Engineer: Which surface does this minibinder cover? The target is choline-phosphate cytidylyltransferase from Pentapetalae, possibly a single domain of it.

Target sequence: MTTEVREQAQQDPPTDRPVRVYADGIYDLFHYGHARSLEQAKKLFPNTYLLVGCCNDELTHQFKGKTVMTDKERYESLRHCKWVDEVIPDAPWVVTAEFLDKHQIDYVAHDALPYADASGASNDVYDFVSALLISFYRS

Starting binder, 87 residues: GPIFILPRGFKNAKEATIALIALQMRYMTSKEELIILAKAMRESAEKRNEPDRKEVVELLDRSIEALEKSDGSIEEAKKLLMDILTN

Analyst: The binder's strand lies along target strands 107–110 and 133–136, making backbone hydrogen bonds to both. Its first helix reaches target H110, F128 and V129, and its second covers F63 and the stretch from V94 to E98. Every structure and binding outcome here is a computed prediction, and none comes from an experiment.

Engineer: The first trial pairs A19→Y with R48→I. What happens?

Analyst: Binder A19, in the first helix, only grazes target L132, while loop residue R48 rests on target A97 and forms a salt bridge with D101. Predicted binding is reduced, so the start remains the working design. The binder shifts, Y19 meets target L133, and I48 finds no lasting partner. Losing the salt bridge may be costly, but so may the tyrosine's bulk.

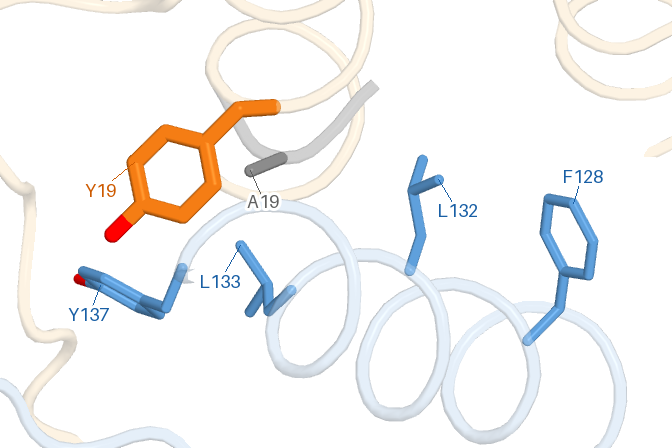
A19→Y near target L132 and L133, with the old side chain gray, the new one orange and target residues blue. Throughout, dashed lines are the polar contacts of just the one model drawn; the discussion ignores those that don't recur across predictions.

Engineer: What about I3→V, in the strand?

Analyst: Binder I3 touches target Q40, L44 and A109, and its backbone bonds to that of F136. Predicted binding is essentially unchanged, and the mutation is not kept. V3 retains only the contacts with Q40 and A109, while binder M25 picks up target Y126. A smaller branched side chain that also suits a strand seems adequate.

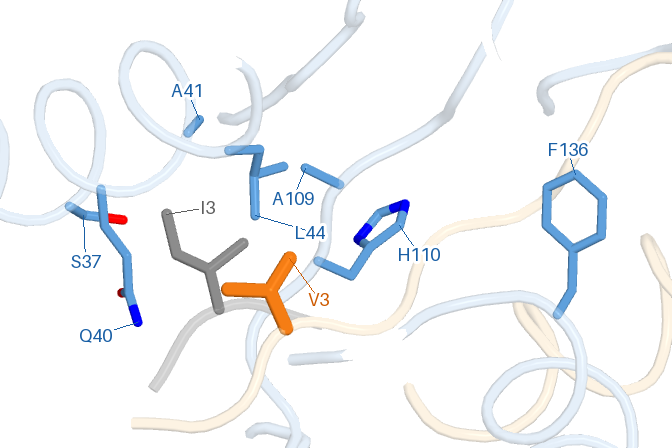
I3→V with target Q40, L44, A109 and F136.

Engineer: And L23→A, in the first helix?

Analyst: Binder L23 lies against target H110. The alanine variant is a poorer predicted binder, so leucine stays. A23 has no stable contact, the pose moves, and binder I3 parts from target L44. A methyl group is probably too short to fill the space beside the histidine.

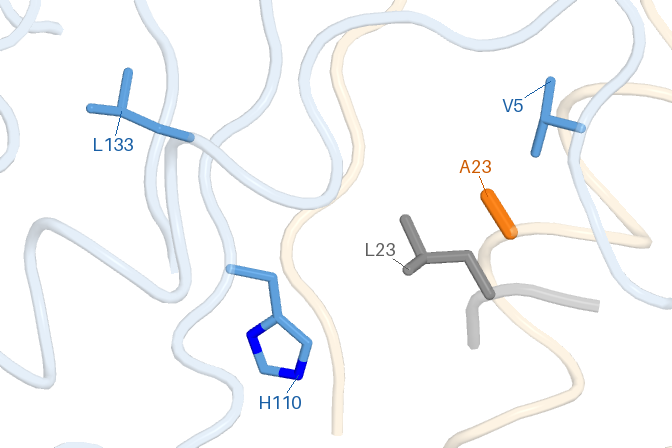
L23→A beside target H110 and L133.

Engineer: How does L6→Q fare?

Analyst: Binder L6, in the strand, makes a backbone hydrogen bond with target V108. Predicted affinity is about the same, and the working design keeps leucine. In a shifted pose, Q6 brushes target Q11, D12, D106, Y107 and F136, and its binder neighbours I5, P7 and R8 each lose some packing. The strand may accommodate the polar group by moving.

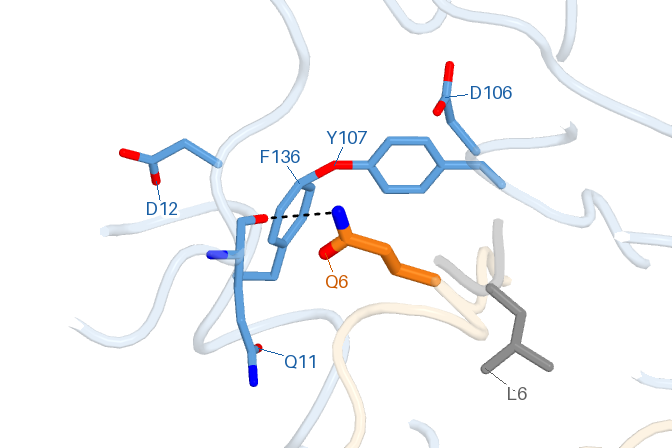
L6→Q near target Q11, D106 and Y107, with the old binder overlaid on the new pose.

Engineer: What does A22→E do?

Analyst: Binder A22, in the first helix, sits against target V129. The variant is predicted to bind far more weakly and is dropped. It has no reliable placement on the target, so its contacts cannot be read. A long, charged side chain plausibly fits badly where a methyl group meets a hydrophobic surface.

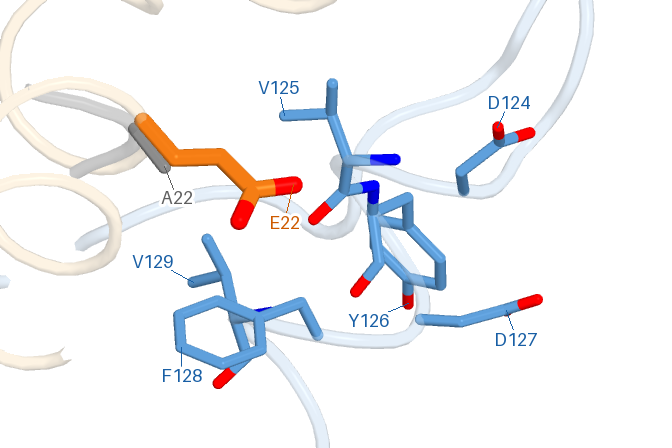
A22→E overlaid on the earlier pose, near target V125, F128 and V129.

Engineer: Suppose I3→Y comes with Q24→W?

Analyst: Binder I3 lies among target Q40, L44 and A109. Binder Q24, in the first helix, touches target V95 and hydrogen-bonds to its backbone. Predicted affinity is much lower, and neither mutation is kept. No dependable pose emerges. Either ring could crowd its site, and tryptophan removes the bonding amide, but the trial cannot separate these effects.

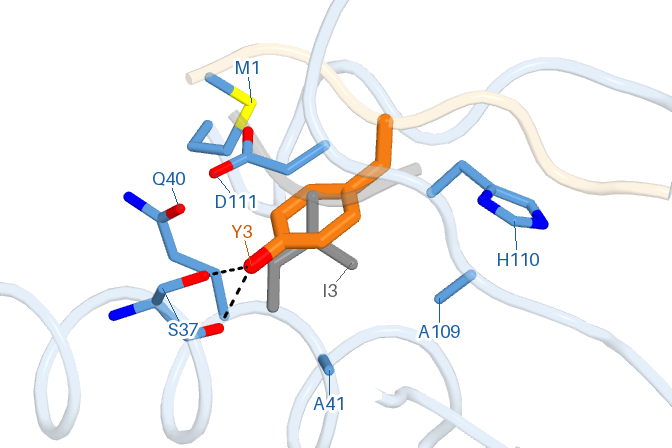
I3→Y with target Q40, A109 and H110.

Engineer: And L6→M together with Y27→F?

Analyst: Binder L6 has its backbone bond to target V108. Binder Y27, in the first helix, contacts target H110 and A112 and hydrogen-bonds to the backbone of D111. This variant is expected to be a much weaker binder and is set aside, its pose uncertain. Phenylalanine lacks the hydroxyl for that bond, although a paired change cannot show that this is the cause.

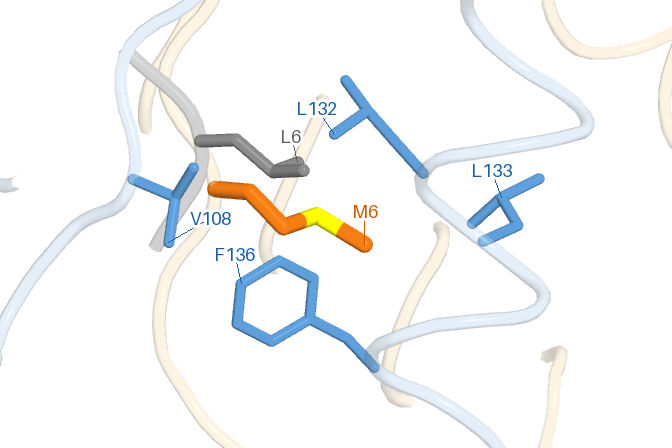
L6→M with target V108, L132, L133 and F136.

Engineer: What comes of L23→F with A40→V?

Analyst: Binder L23 meets target H110, and binder A40, in the second helix, meets target V94. Predicted binding is greatly reduced, so both original residues stay. The variant settles into no convincing position. Each mutation adds bulk, which suggests crowding at one site or both.

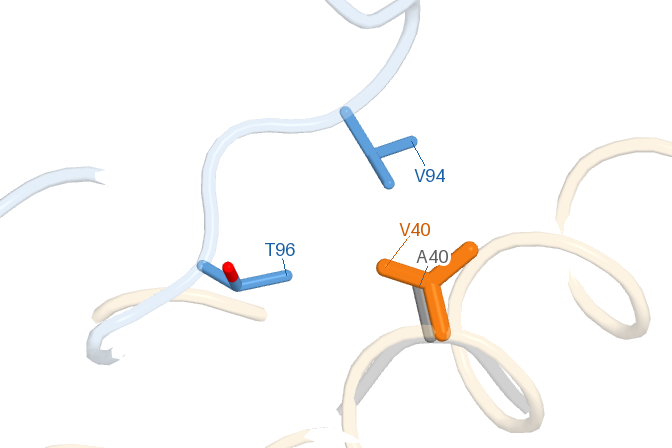
A40→V overlaid on the earlier pose, beside target V94 and T96.

Engineer: What about L6→M alone?

Analyst: It replaces the leucine paired with target V108 and leaves binder Y27 intact. The result is a far poorer predicted binder with no trustworthy pose, and it is discarded. Methionine alone is thus enough for a large loss, leaving the effect of Y27→F unknown. The contacts do not explain why glutamine is tolerated here and methionine is not.

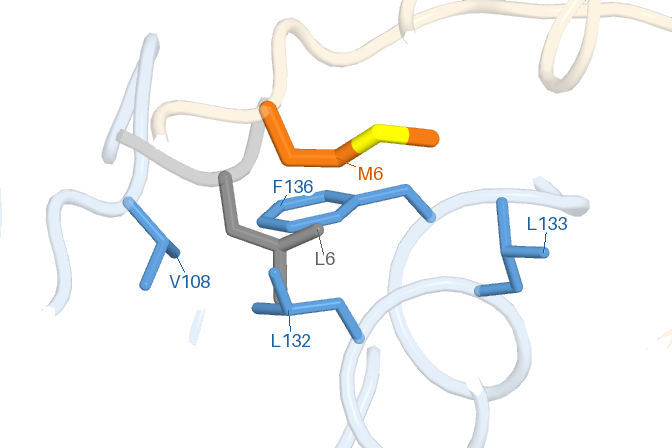
L6→M near target V108, L132 and L133.

Engineer: How about M41→V, in the second helix?

Analyst: Binder M41 rests on target T96. With valine, predicted affinity is far lower, so methionine stays. There is no reliable complex to inspect, but valine is shorter and less suited to a helix, and might lose the contact or unsettle the binder itself.

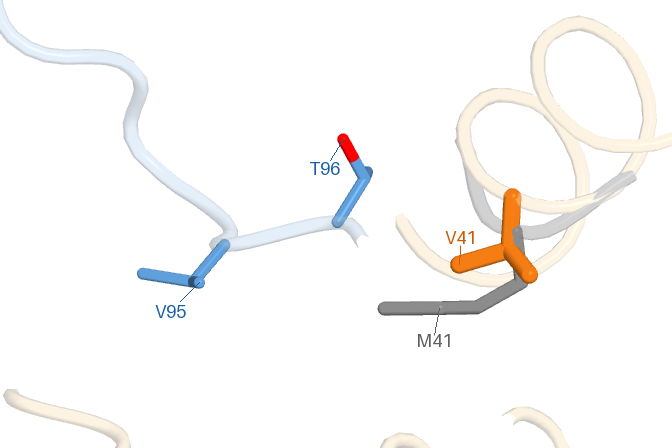
M41→V overlaid on the earlier pose, near target V95 and T96.

Engineer: And S44→L, a turn further along?

Analyst: Binder S44 also touches target T96. The leucine variant is predicted to bind much more weakly and is not retained. Its placement is unresolved. This position faces the start of a target helix at A97 and E98, where exposed backbone NH groups probably suit a compact polar side chain better than a bulky hydrocarbon.

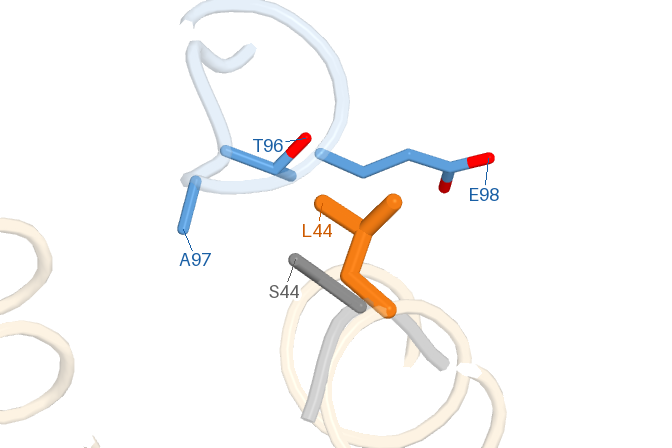
S44→L overlaid on the earlier pose, by target T96, A97 and E98.

Engineer: What happens with L23→Q?

Analyst: This replaces the binder leucine against target H110. Predicted binding is sharply reduced, with no credible pose, and the working design stands. Glutamine is similar in size but polar. Taken with the alanine result, that suggests the site needs both nonpolar character and enough reach.

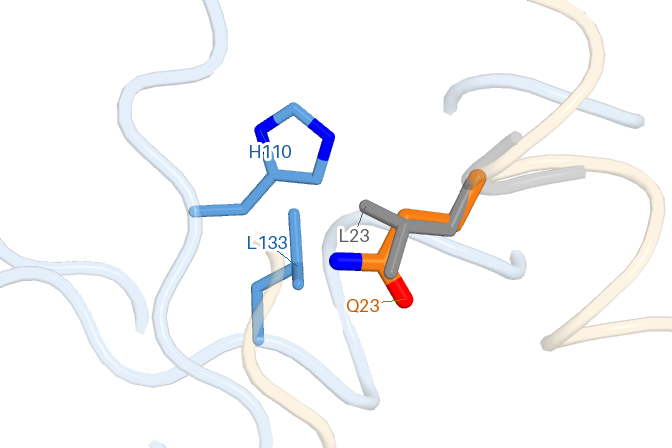
L23→Q overlaid on the earlier pose, beside target H110 and L133.

Engineer: What does P7→K do in the strand?

Analyst: Binder P7 touches target Q10 and Y107. Predicted binding is improved, and this becomes the working design. K7 lies along target L100 and I105, forms a salt bridge with D101, and hydrogen-bonds to the backbone of I105, while its own backbone pairs with D106. Binder Y27 gains a hydrogen bond to target H110, though binder I3 loses target L44. Lysine supplies both a positive charge and the backbone NH that proline lacks, and either may help.

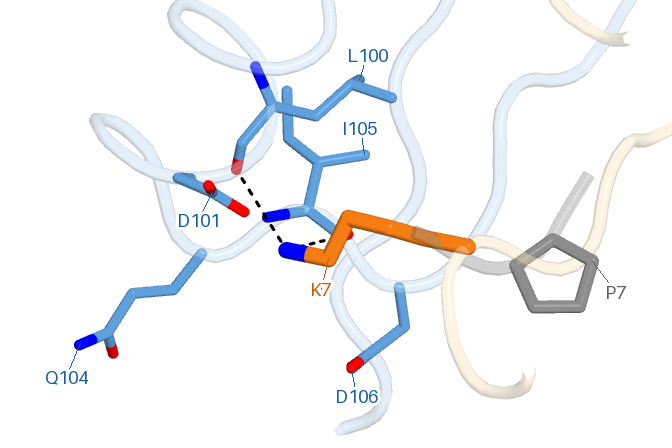
P7→K near target L100, D101, I105 and D106, with the old binder overlaid on the new pose.

Engineer: On that design, what about I36→Y?

Analyst: Binder I36, in the second helix, contacts target F63. The variant is expected to be a stronger binder, and the mutation is carried forward. Y36 keeps F63 and also reaches target W93 and V94, so its broad ring probably covers this largely aromatic patch better. As the pose adjusts, binder E15, Q24 and E32 gain contacts with target L132, V94 and F63, respectively. Binder Y27 loses its hydrogen bond to target H110, and binder A40 loses target V94.

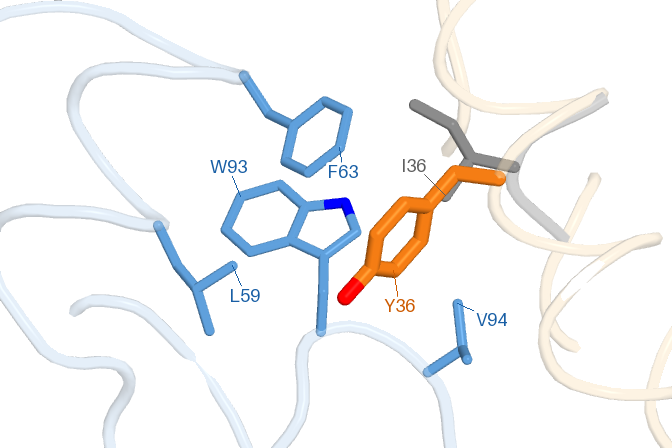
I36→Y with target F63, W93 and V94.

Engineer: And R26→H with S44→D?

Analyst: Binder R26, in the first helix, lies against target L113 and Y126, and binder S44 against target T96. Predicted affinity is higher, so both join the working design. H26 touches target A112. D44 contacts target T96 and A97 and hydrogen-bonds to the backbone of A97 and E98. It appears to cap that helix, which may outweigh the nearby negative charge of E98. The pose also shifts, returning binder P2 to target Y137 and binder I3 to target L44 and F136. Neither mutation can be credited alone.

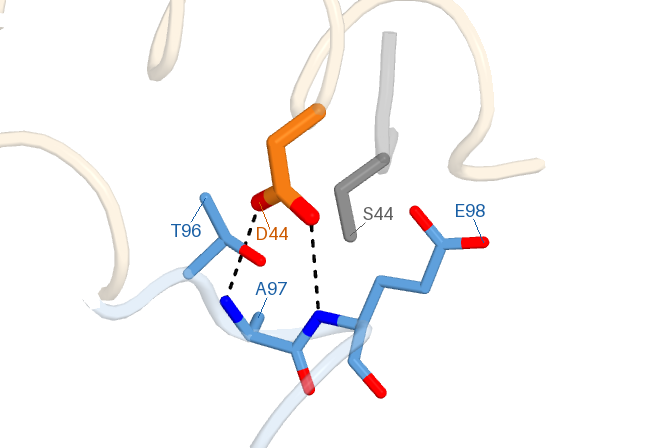
S44→D with target T96, A97 and E98.

Engineer: How do I5→K and L37→R fare together?

Analyst: Binder I5, in the strand, nestles among target L44, Y107 and F136 and pairs with the backbone of I134. Binder L37, in the second helix, covers target V94. The variant is a much poorer predicted binder and is dropped. It adopts a different pose, in which K5 has no steady partner and R37 forms a salt bridge with target E73. Putting charges on hydrophobic patches probably disfavors the earlier arrangement, though each mutation's share is unknown.

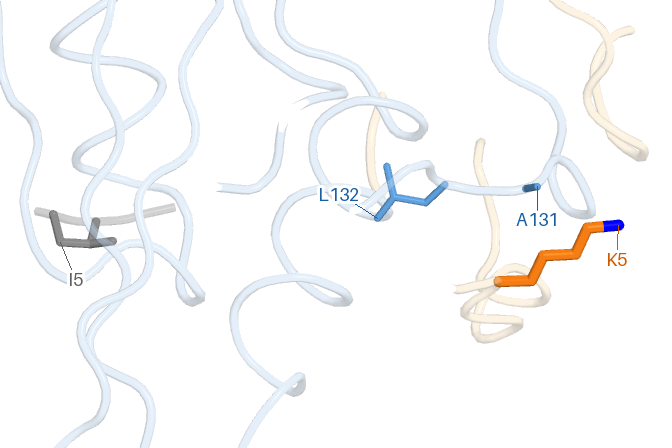
I5→K near target A131 and L132, with the old binder overlaid on the new pose.

Engineer: What about K7→M?

Analyst: In the working design, binder K7 now lies against target Q11 and Y107. Predicted binding holds about level, so lysine stays. M7 touches target L100 and V108 and pairs with the backbone of D106, while binder P2 and I3 change partners in a shifted pose. The charge seems dispensable, hinting that the earlier gain owes more to replacing proline.

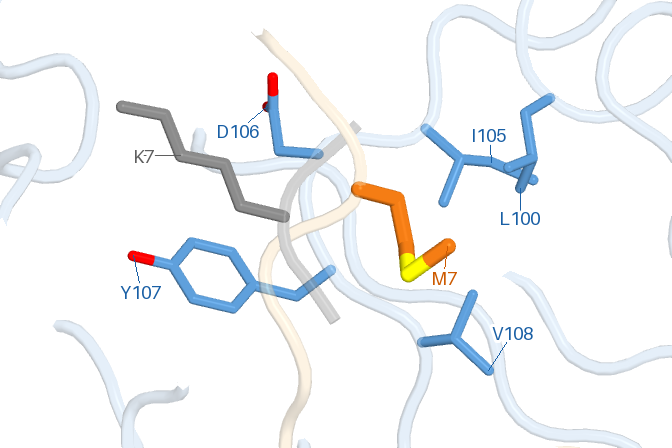
K7→M near target L100, D106 and V108, with the old binder overlaid on the new pose.

Engineer: And R8→F, in the loop after the strand?

Analyst: Binder R8 contacts target L100, I105 and D106, bonds to the backbone of the latter two, and forms a salt bridge with D101. Predicted affinity is about unchanged, and arginine stays. F8 keeps only L100. The binder shifts, gaining contacts such as its F4 with target Y126 and losing others, such as its P2 with target Y137. The rearrangement may offset the lost polar bonds.

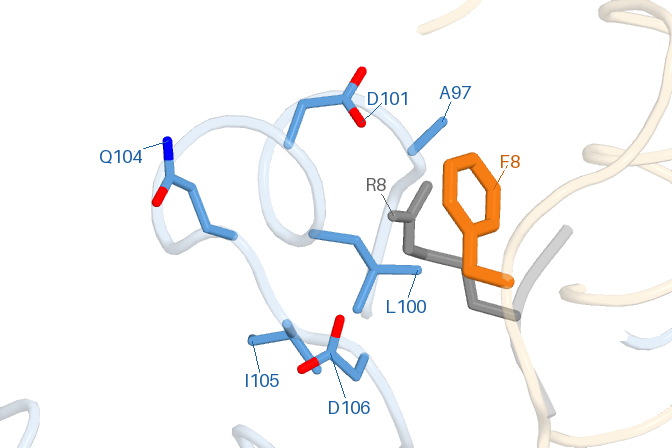
R8→F with target L100, D101, I105 and D106.

Engineer: Which design is best overall?

Analyst: The one carrying P7→K, R26→H, I36→Y and S44→D. It is predicted to bind far more tightly than the start, and its interface is modelled with confidence.

Final sequence: GPIFILKRGFKNAKEATIALIALQMHYMTSKEELIYLAKAMREDAEKRNEPDRKEVVELLDRSIEALEKSDGSIEEAKKLLMDILTN

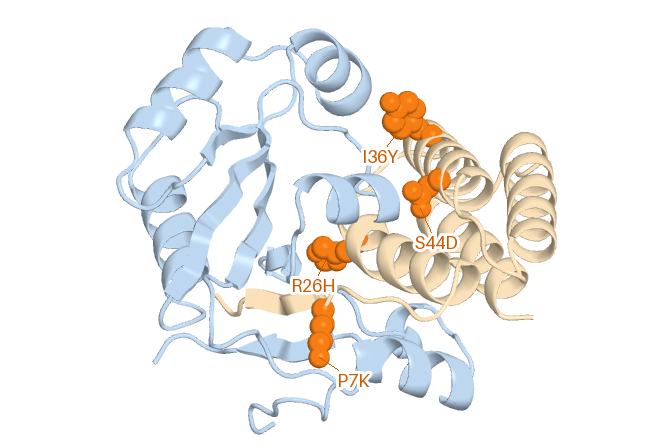
The whole final complex, with the target pale blue, the binder pale orange and side chains that differ from the start as orange spheres.

Engineer: So what does this target want from a binder?

Analyst: The predictions favor a strand whose backbone bonds to target V108, H110, I134 and F136. Binder position 3 takes isoleucine or valine, and I5 sits in a hydrophobic patch. Position 7 does well with lysine or methionine, both of which offer a backbone NH, and the salt bridge from binder R8 appears optional.

In the binder's first helix, they favor small A22 against target V129 and leucine at 23 against target H110, with Q24 and Y27 bonding to the target backbone. In the second, they favor tyrosine at 36 over target F63, W93 and V94, nonpolar L37 and A40 on V94, and methionine at 41 on T96. Position 44 suits a compact hydrogen-bond acceptor facing the target helix, though the evidence for aspartate comes only alongside H26.

The predictions argue against glutamate at binder position 22, alanine or glutamine at 23, valine at 41, leucine at 44 and methionine at 6. Added bulk at 3, 23, 24 or 40 and positive charge at 5 or 37 also look risky, but those warnings rest on paired mutations.